Designing a minibinder against the beta subunit of succinate-CoA ligase

The target comes from the beta subunit of a Nitrososphaerota succinate-CoA ligase (GDP-forming), and may be a single domain of it: MAVVGNGAGLVMSTLDMLVDAGGRAACFLDVGGGATAETVHEALSLIGRMDGVSGVLVNLYGGIVRTTVVAEALLRSSRDGSMTAPVYARLKGAESEKAREMLQGSEVSMFGTVEEAINAAVSGRKG

The starting design is a 70-residue minibinder: MEKYTWEEAAEIFRKRLEEEIEQGEIDEEEARRIFEKFRRWYLRRSGGSPESFKIYVFIKDGSLFLAEAQ

The predicted pose of the binder on its target:
């Protein structure tokens, strides 16, 4: 699995929750306040090149990074094939309603809580 | 992507936490707890030999990506 979040504490706590649920994190991305869709897309492409990443767990909470930035990056990665692993997302932050709208009809699975996203990621792993 | 030692990766992650302290996102106690979580992740991925284990690091526009290299 890969873990994506917007804050070092959020990323590391999500990682612990994933491990507690029986998952395994090979990498993580801490999206910073200066991030653009291009930067996040580049990082997703790095994830897509890693062997054994069966899914991407996205946990965005709070207002530091607009969730639409990450949503756009996910769409770009899906469209160009640079990262095709299943995506399990919890989006609660700046522009999260718009981000969810952007991702409707995509392969991104969206959840109301991070616990739901983690459980889906662990049970839905394709290996 | 470049491979980084524990010492190099830990310094990068510590600087990230210092930035969050300056921004008022976390205090020093929280930063210590978060760093310990990072150390445990690194140790688990290293198979208990963190001094010889390396990771990939990517940093751009304030975003930090860390990945096992082996």
């Amino acid at each position: 699995m890969a873990v994506v979040g917007n804050g070092a504490g959020l990323v590391m706590s999500t990682l612990d929750m994933l491990v507690d649920a029986g998952g395994r994190a090979a990498c993580f991305l801490d999206v910073g306040g200066g991030a653009t869709a291009e930067t996040v897309h580049e990082a997703l492409s790095l994830i897509g090149r890693m062997d054994g990443v069966s899914g991407v767990l996205v946990n965005l909470y709070g207002g530091i990074v607009r969730t639409t930035v990450v949503a756009e990056a996910l769409l770009r990665s899906s469209r160009d094939g640079s990262m095709t692993a299943p995506v399990y997302a919890r989006l609660k932050g700046a522009e999260s309603e718009k981000a969810r709208e952007m991702l409707q009809g995509s392969e991104v699975s969206m959840f109301g809580t991070v616990e739901e996203a983690i459980n889906a990621a662990v049970s839905g792993r394709k290996g | 992507m470049e491979k980084y030692t524990w010492e190099e990766a830990a310094e990068i992650f510590r600087k990230r936490l210092e930035e969050e302290i300056e921004q008022g996102e976390i205090d020093e106690e929280e930063a210590r707890r978060i760093f310990e979580k990072f150390r445990r992740w690194y140790l688990r991925r290293s198979g208990g030999s963190p001094e010889s284990f390396k990771i990939y690091v990517f940093i751009k526009d304030g975003s930090l990506f860390l990945a096992e290299a082996q």

The site centers on a target strand running from C27 to V31. The binder's second strand pairs with it through backbone hydrogen bonds. On one side, the binder's two helices cover the target's A8, M12 and F28 and form salt bridges with its D16 and D30. On the other, the binder's strands meet a target helix carrying T39, E42, L46 and I47.

All structures and binding effects here are computed, not measured. Each variant makes one substitution in the template, the best binder design so far.

What does S63T do at the start of the binder's second strand? It scores above the starting design. Serine hydrogen bonds to the backbone of target G32, whereas threonine, with its extra methyl group, rests against target T39 and hydrogen bonds to it. Nearby, binder G62 gains a backbone bond to target G32, and binder D61 loses its bond to target T39. The gain may reflect a snugger fit around this turn, and S63T joins the template.

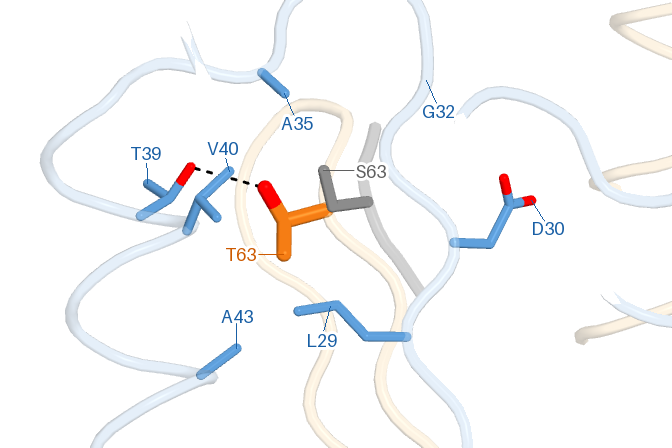
S63T, with the old side chain in gray, the new one in orange, and target residues including G32, A35 and T39 in blue. Here and below, any dashes link polar atoms that lie close in one sampled model; the text follows the consensus of the predictions, so the two can differ.

How does G62E fare in the loop next door? This variant is predicted to bind worse. Glutamate keeps the backbone bond to target G32 and adds hydrogen bonds to the backbone of target G33 and G34, so the contacts alone don't explain the loss. Perhaps the turn needs a shape that glycine adopts more easily.

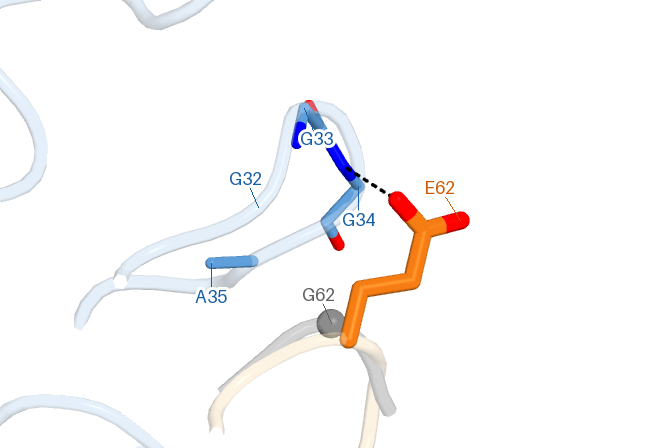
G62E beside target residues G32, G33, G34 and A35.

What about K37N, in the second helix? It scores below the template. Lysine lies against the target's M12 and forms a salt bridge with its D16. Asparagine still reaches both, but offers the aspartate only a neutral hydrogen bond, which suggests that the positive charge matters.

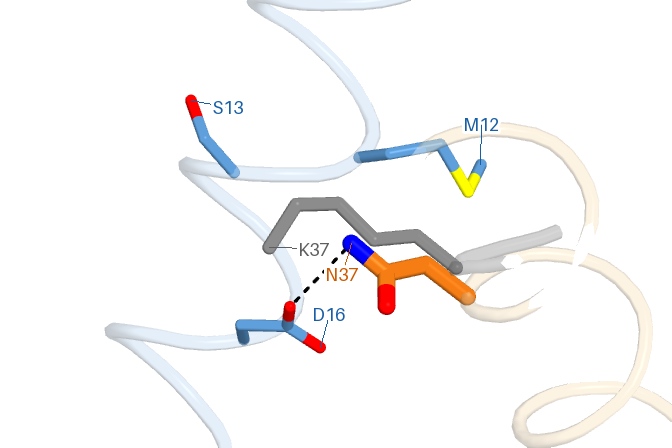
K37N with the target's M12, S13 and D16.

Does R33E, a charge reversal on the same helix, make a difference? The variant scores about level with the template and is not kept. Neither side chain makes lasting contact with the target, which probably explains the indifference.

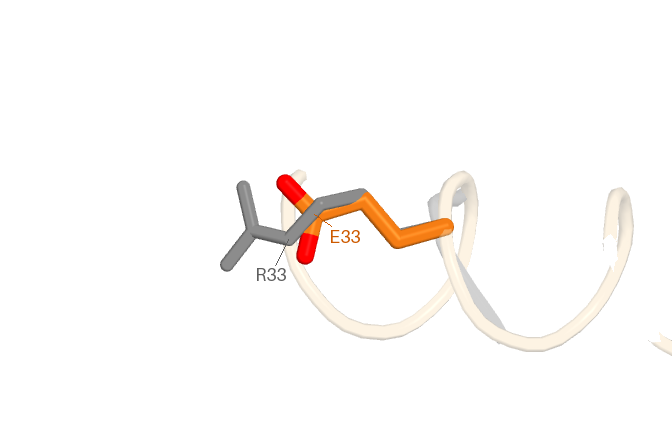
R33E, with no target residue near enough to draw.

What happens with A67R, in the second strand? Predicted binding is far worse. Arginine touches target C27 and M50 as alanine does, but neighboring binder E68 loses its contact with target A26, backbone hydrogen bond included. A long, charged side chain seems to fit poorly in this nonpolar spot and may loosen the end of the strand.

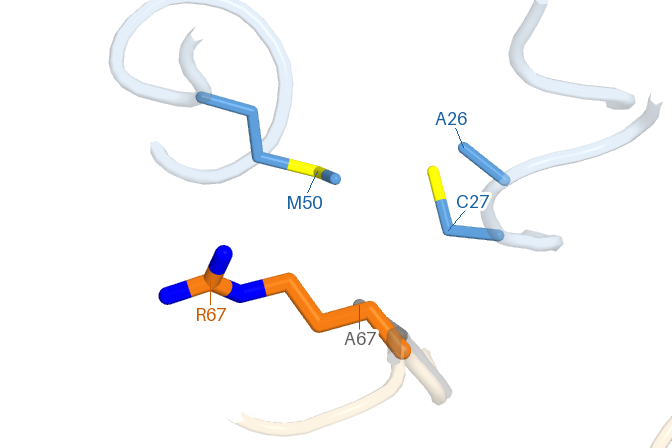
A67R next to target A26, C27 and M50.

How does K60H, in the first strand, compare? It scores below the template. Both residues touch target T39, but lysine's salt bridge with target E42 becomes a hydrogen bond. Histidine is shorter and mostly uncharged, so it is likely a poorer partner for glutamate.

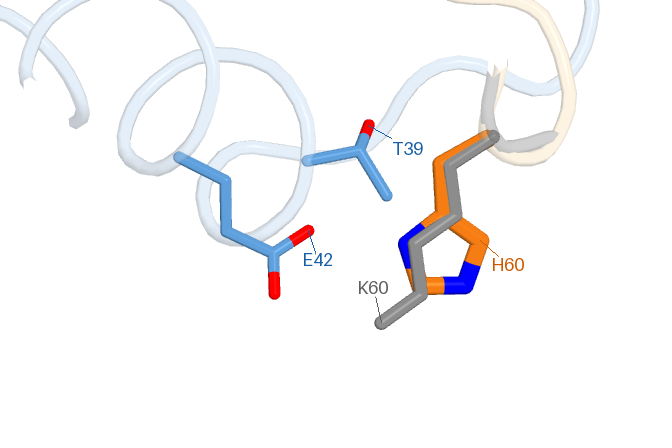
K60H with target residues T39 and E42.

What does an aromatic ring do in the second strand, with L64F? The variant is predicted to bind worse. Phenylalanine keeps leucine's backbone bond to target D30 and adds packing against that residue and target F28. Elsewhere, binder E20 gains contact with target A8, while binder R40 loses its salt bridge to target D16. The ring may shift the helices at a cost that outweighs the added contact.

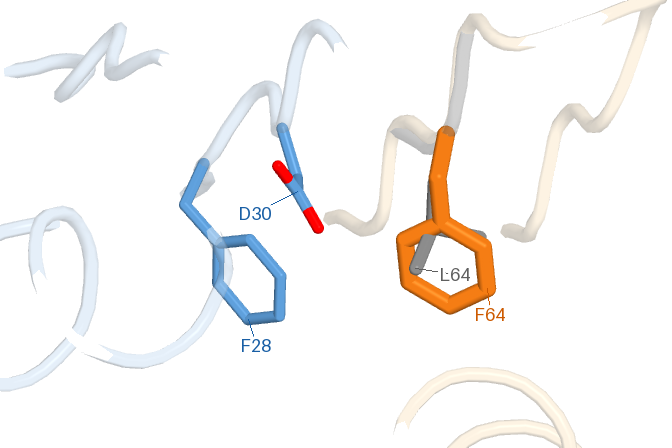
L64F alongside the target's F28 and D30.

And L66V, further along that strand? It scores far below the template. Valine, like leucine, touches target F28 and bonds to its backbone. Other contacts rearrange: some appear, but binder M1, F13 and F58 lose touch with target L46, A8 and E42, respectively. One reading is that leucine's extra length helps seat the binder as a whole.

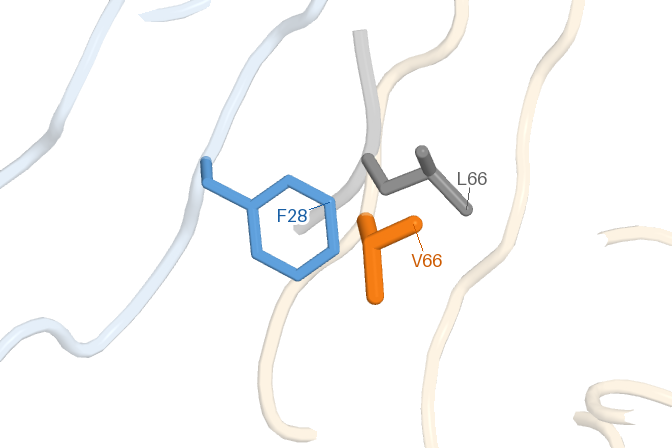
L66V beside target F28.

What is the effect of L64E, which puts an acid in the paired strand? This variant is predicted to bind far worse. The backbone bond to target D30 survives, but a negative charge now sits beside that aspartate, and repulsion is a likely cost. Binder T63 also lets go of target T39, and binder E68 loses its backbone bond to target A26.

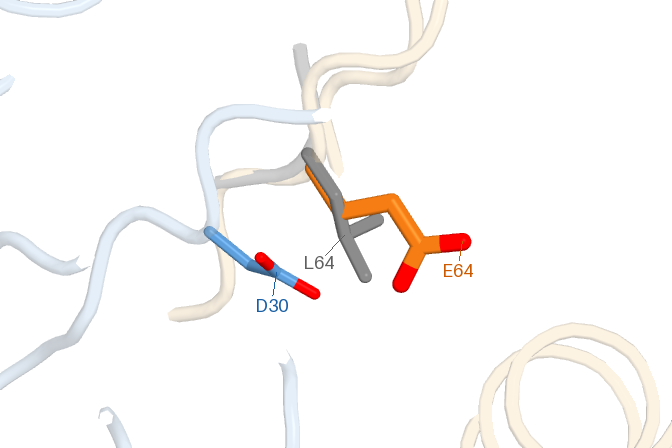
L64E next to target D30.

How does the first helix take E20Q? The score is essentially unchanged, so the template keeps glutamate. That glutamate hydrogen bonds to the backbone of target A8 but lies near the like charge of target D30. Glutamine bonds to the aspartate instead, and relieving the apparent repulsion brings no clear benefit.

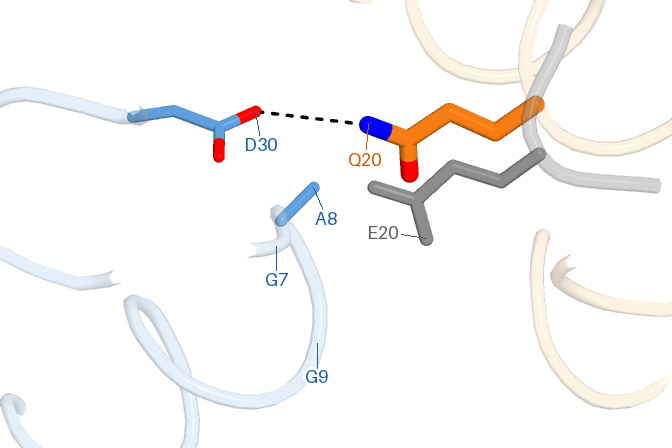
E20Q among target residues G7, A8, G9 and D30.

What about Q23I, later in the same helix? It scores below the template. Glutamine only grazes the target's I64, and isoleucine has no persistent target contact, while binder R45 gains contact with target A25 and A26. These small changes offer no clear explanation.

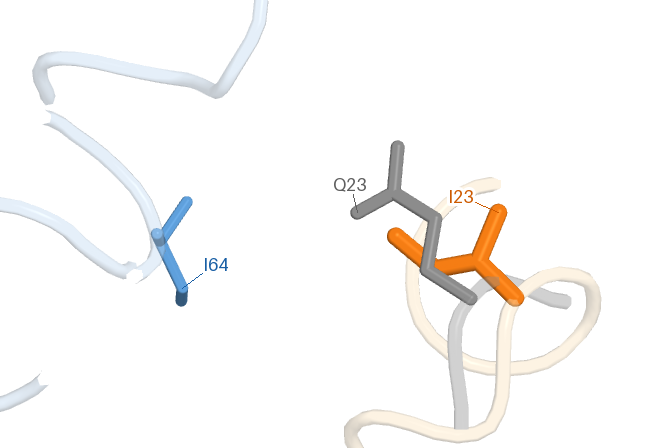
Q23I with the target's I64.

What comes of F65I, in the middle of the second strand? Predicted binding is far worse. Phenylalanine spans the target's strand and helix, touching C27 and L29 on one and L46 and I47 on the other. Isoleucine gains target A43 but no longer reaches target C27, and the hydrogen bond to target T39 passes from binder T63 back to D61. The larger ring probably fills this hydrophobic groove more completely.

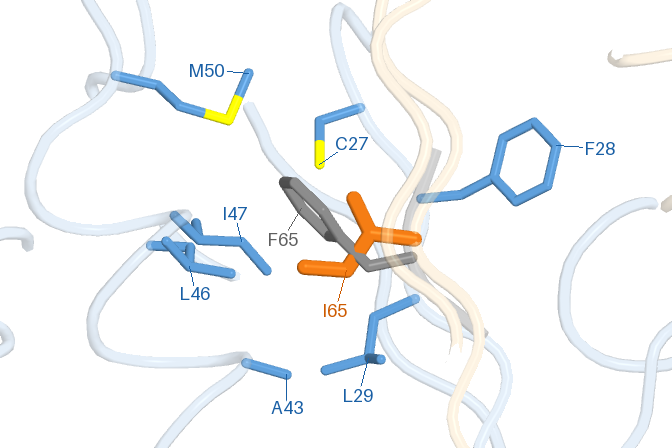
F65I amid target residues including C27, L29, A43, L46 and I47.

Does adding a hydroxyl with F38Y, in the second helix, matter? Yes, the variant scores below the template. Both rings lie against target M12 and F28, and binder D61 again takes over T63's hydrogen bond to target T39. The hydroxyl finds no bonding partner on the target, so placing it among nonpolar residues may be costly.

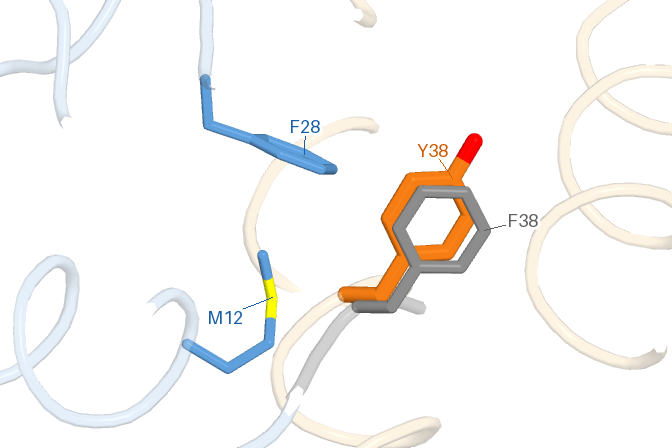
F38Y with target M12 and F28.

What does R45V do near the end of that helix? It is predicted to bind better. Arginine holds a positive charge close to the target's R24, whereas valine is neutral and just brushes target A25. With so little new contact, removing the repulsion is the likeliest explanation. The template now carries both S63T and R45V.

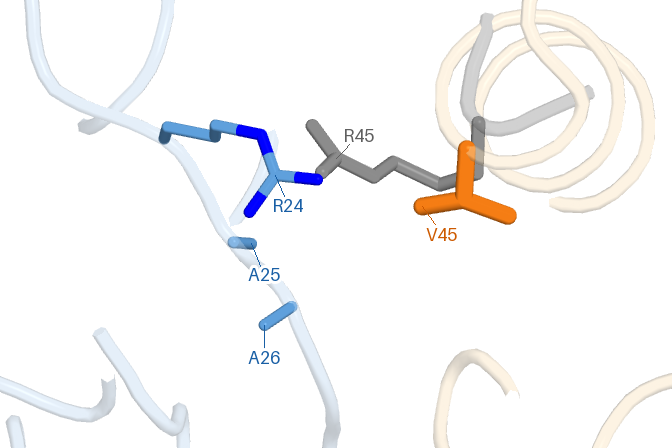
R45V near the target's R24, A25 and A26.

How does A67E fare, back in the second strand? It scores far below the new template, although glutamate keeps alanine's contacts with target C27 and M50. Since arginine also does badly here, the trouble is probably bulk, or burying a charge of either sign.

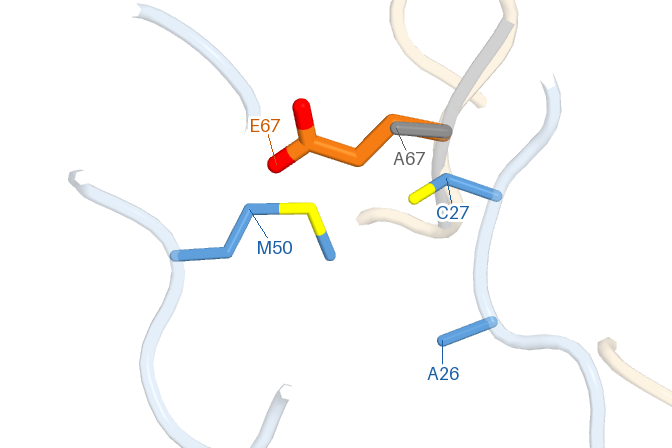
A67E beside target A26, C27 and M50.

What happens with W6D, early in the first helix? The variant is predicted to bind far worse. Neither residue is in regular contact with the target, so the interface doesn't account for this. Tryptophan may support the binder's own fold in a way that a small, charged aspartate cannot.

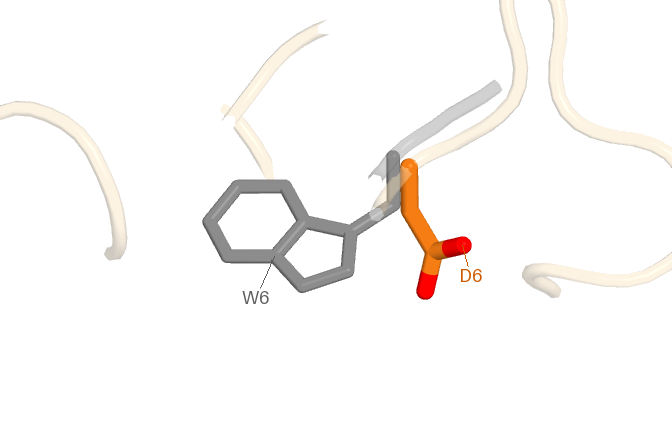
W6D, with no target residue within drawing range.

Does E20Q, in the first helix, behave differently now that the template has R45V? Again it scores about the same and is left out. This time glutamine keeps the hydrogen bond to the backbone of target A8 while also bonding to target D30. Even so, the amide shows no clear advantage over the acid.

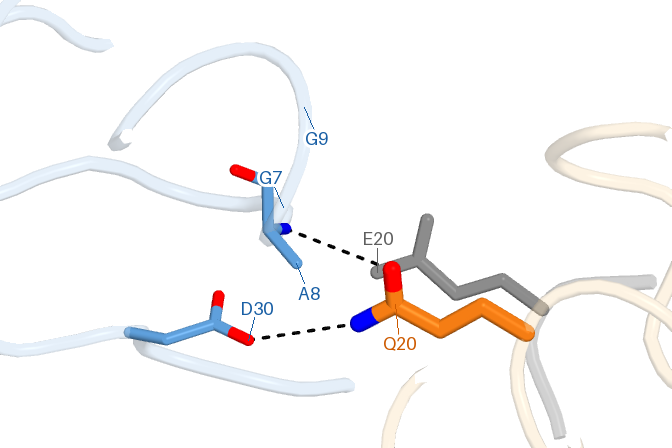
E20Q with the target's G7, A8, G9 and D30.

What about K60Y, in the first strand? It scores below the template. Tyrosine stays against target T39 but gives up the salt bridge to target E42, and among other shifts, binder D61 loses a backbone bond to target A35. As with histidine, the missing positive charge is the likely cause.

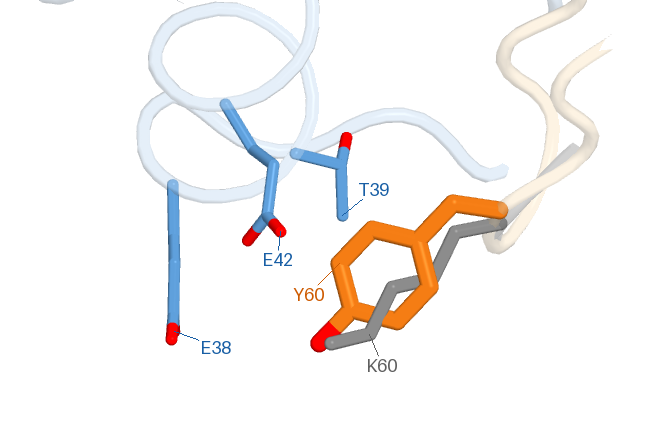
K60Y near target residues E38, T39 and E42.

The best design combines S63T and R45V. It scores far above the start, and its interface is predicted with confidence.

Its sequence is: MEKYTWEEAAEIFRKRLEEEIEQGEIDEEEARRIFEKFRRWYLRVSGGSPESFKIYVFIKDGTLFLAEAQ

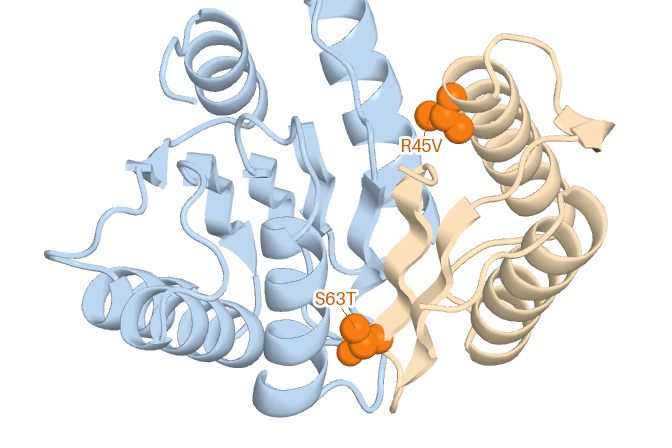
The final complex, with the target in pale blue, the binder in pale orange, and the side chains changed by S63T and R45V as orange spheres.

So what does this target want from a binder? The predictions favor a strand that pairs with its own, with binder L64, L66 and E68 bonding to the backbone of target D30, F28 and A26. The side chains along that strand matter too: leucine at 64 and 66, phenylalanine at 65 for the hydrophobic groove, and a small alanine at 67. Leading into the strand, they favor glycine at 62 and threonine at 63.

Around this core, binder F13, I34, F38 and W41 cover the target's nonpolar patch around M12 and F28, though of these only F38 is tested. Lysines at binder positions 37 and 60 suit the target's D16 and E42, and a neutral valine at 45 is preferred to arginine beside target R24. Binder positions 20 and 33 tolerate the substitutions tried.

The predictions argue against an acid or a ring at binder position 64, smaller branched residues at 65 or 66, long charged ones at 67, and a hydroxyl on the ring at 38. They also favor keeping binder W6 and Q23, even though these have little or no contact with the target.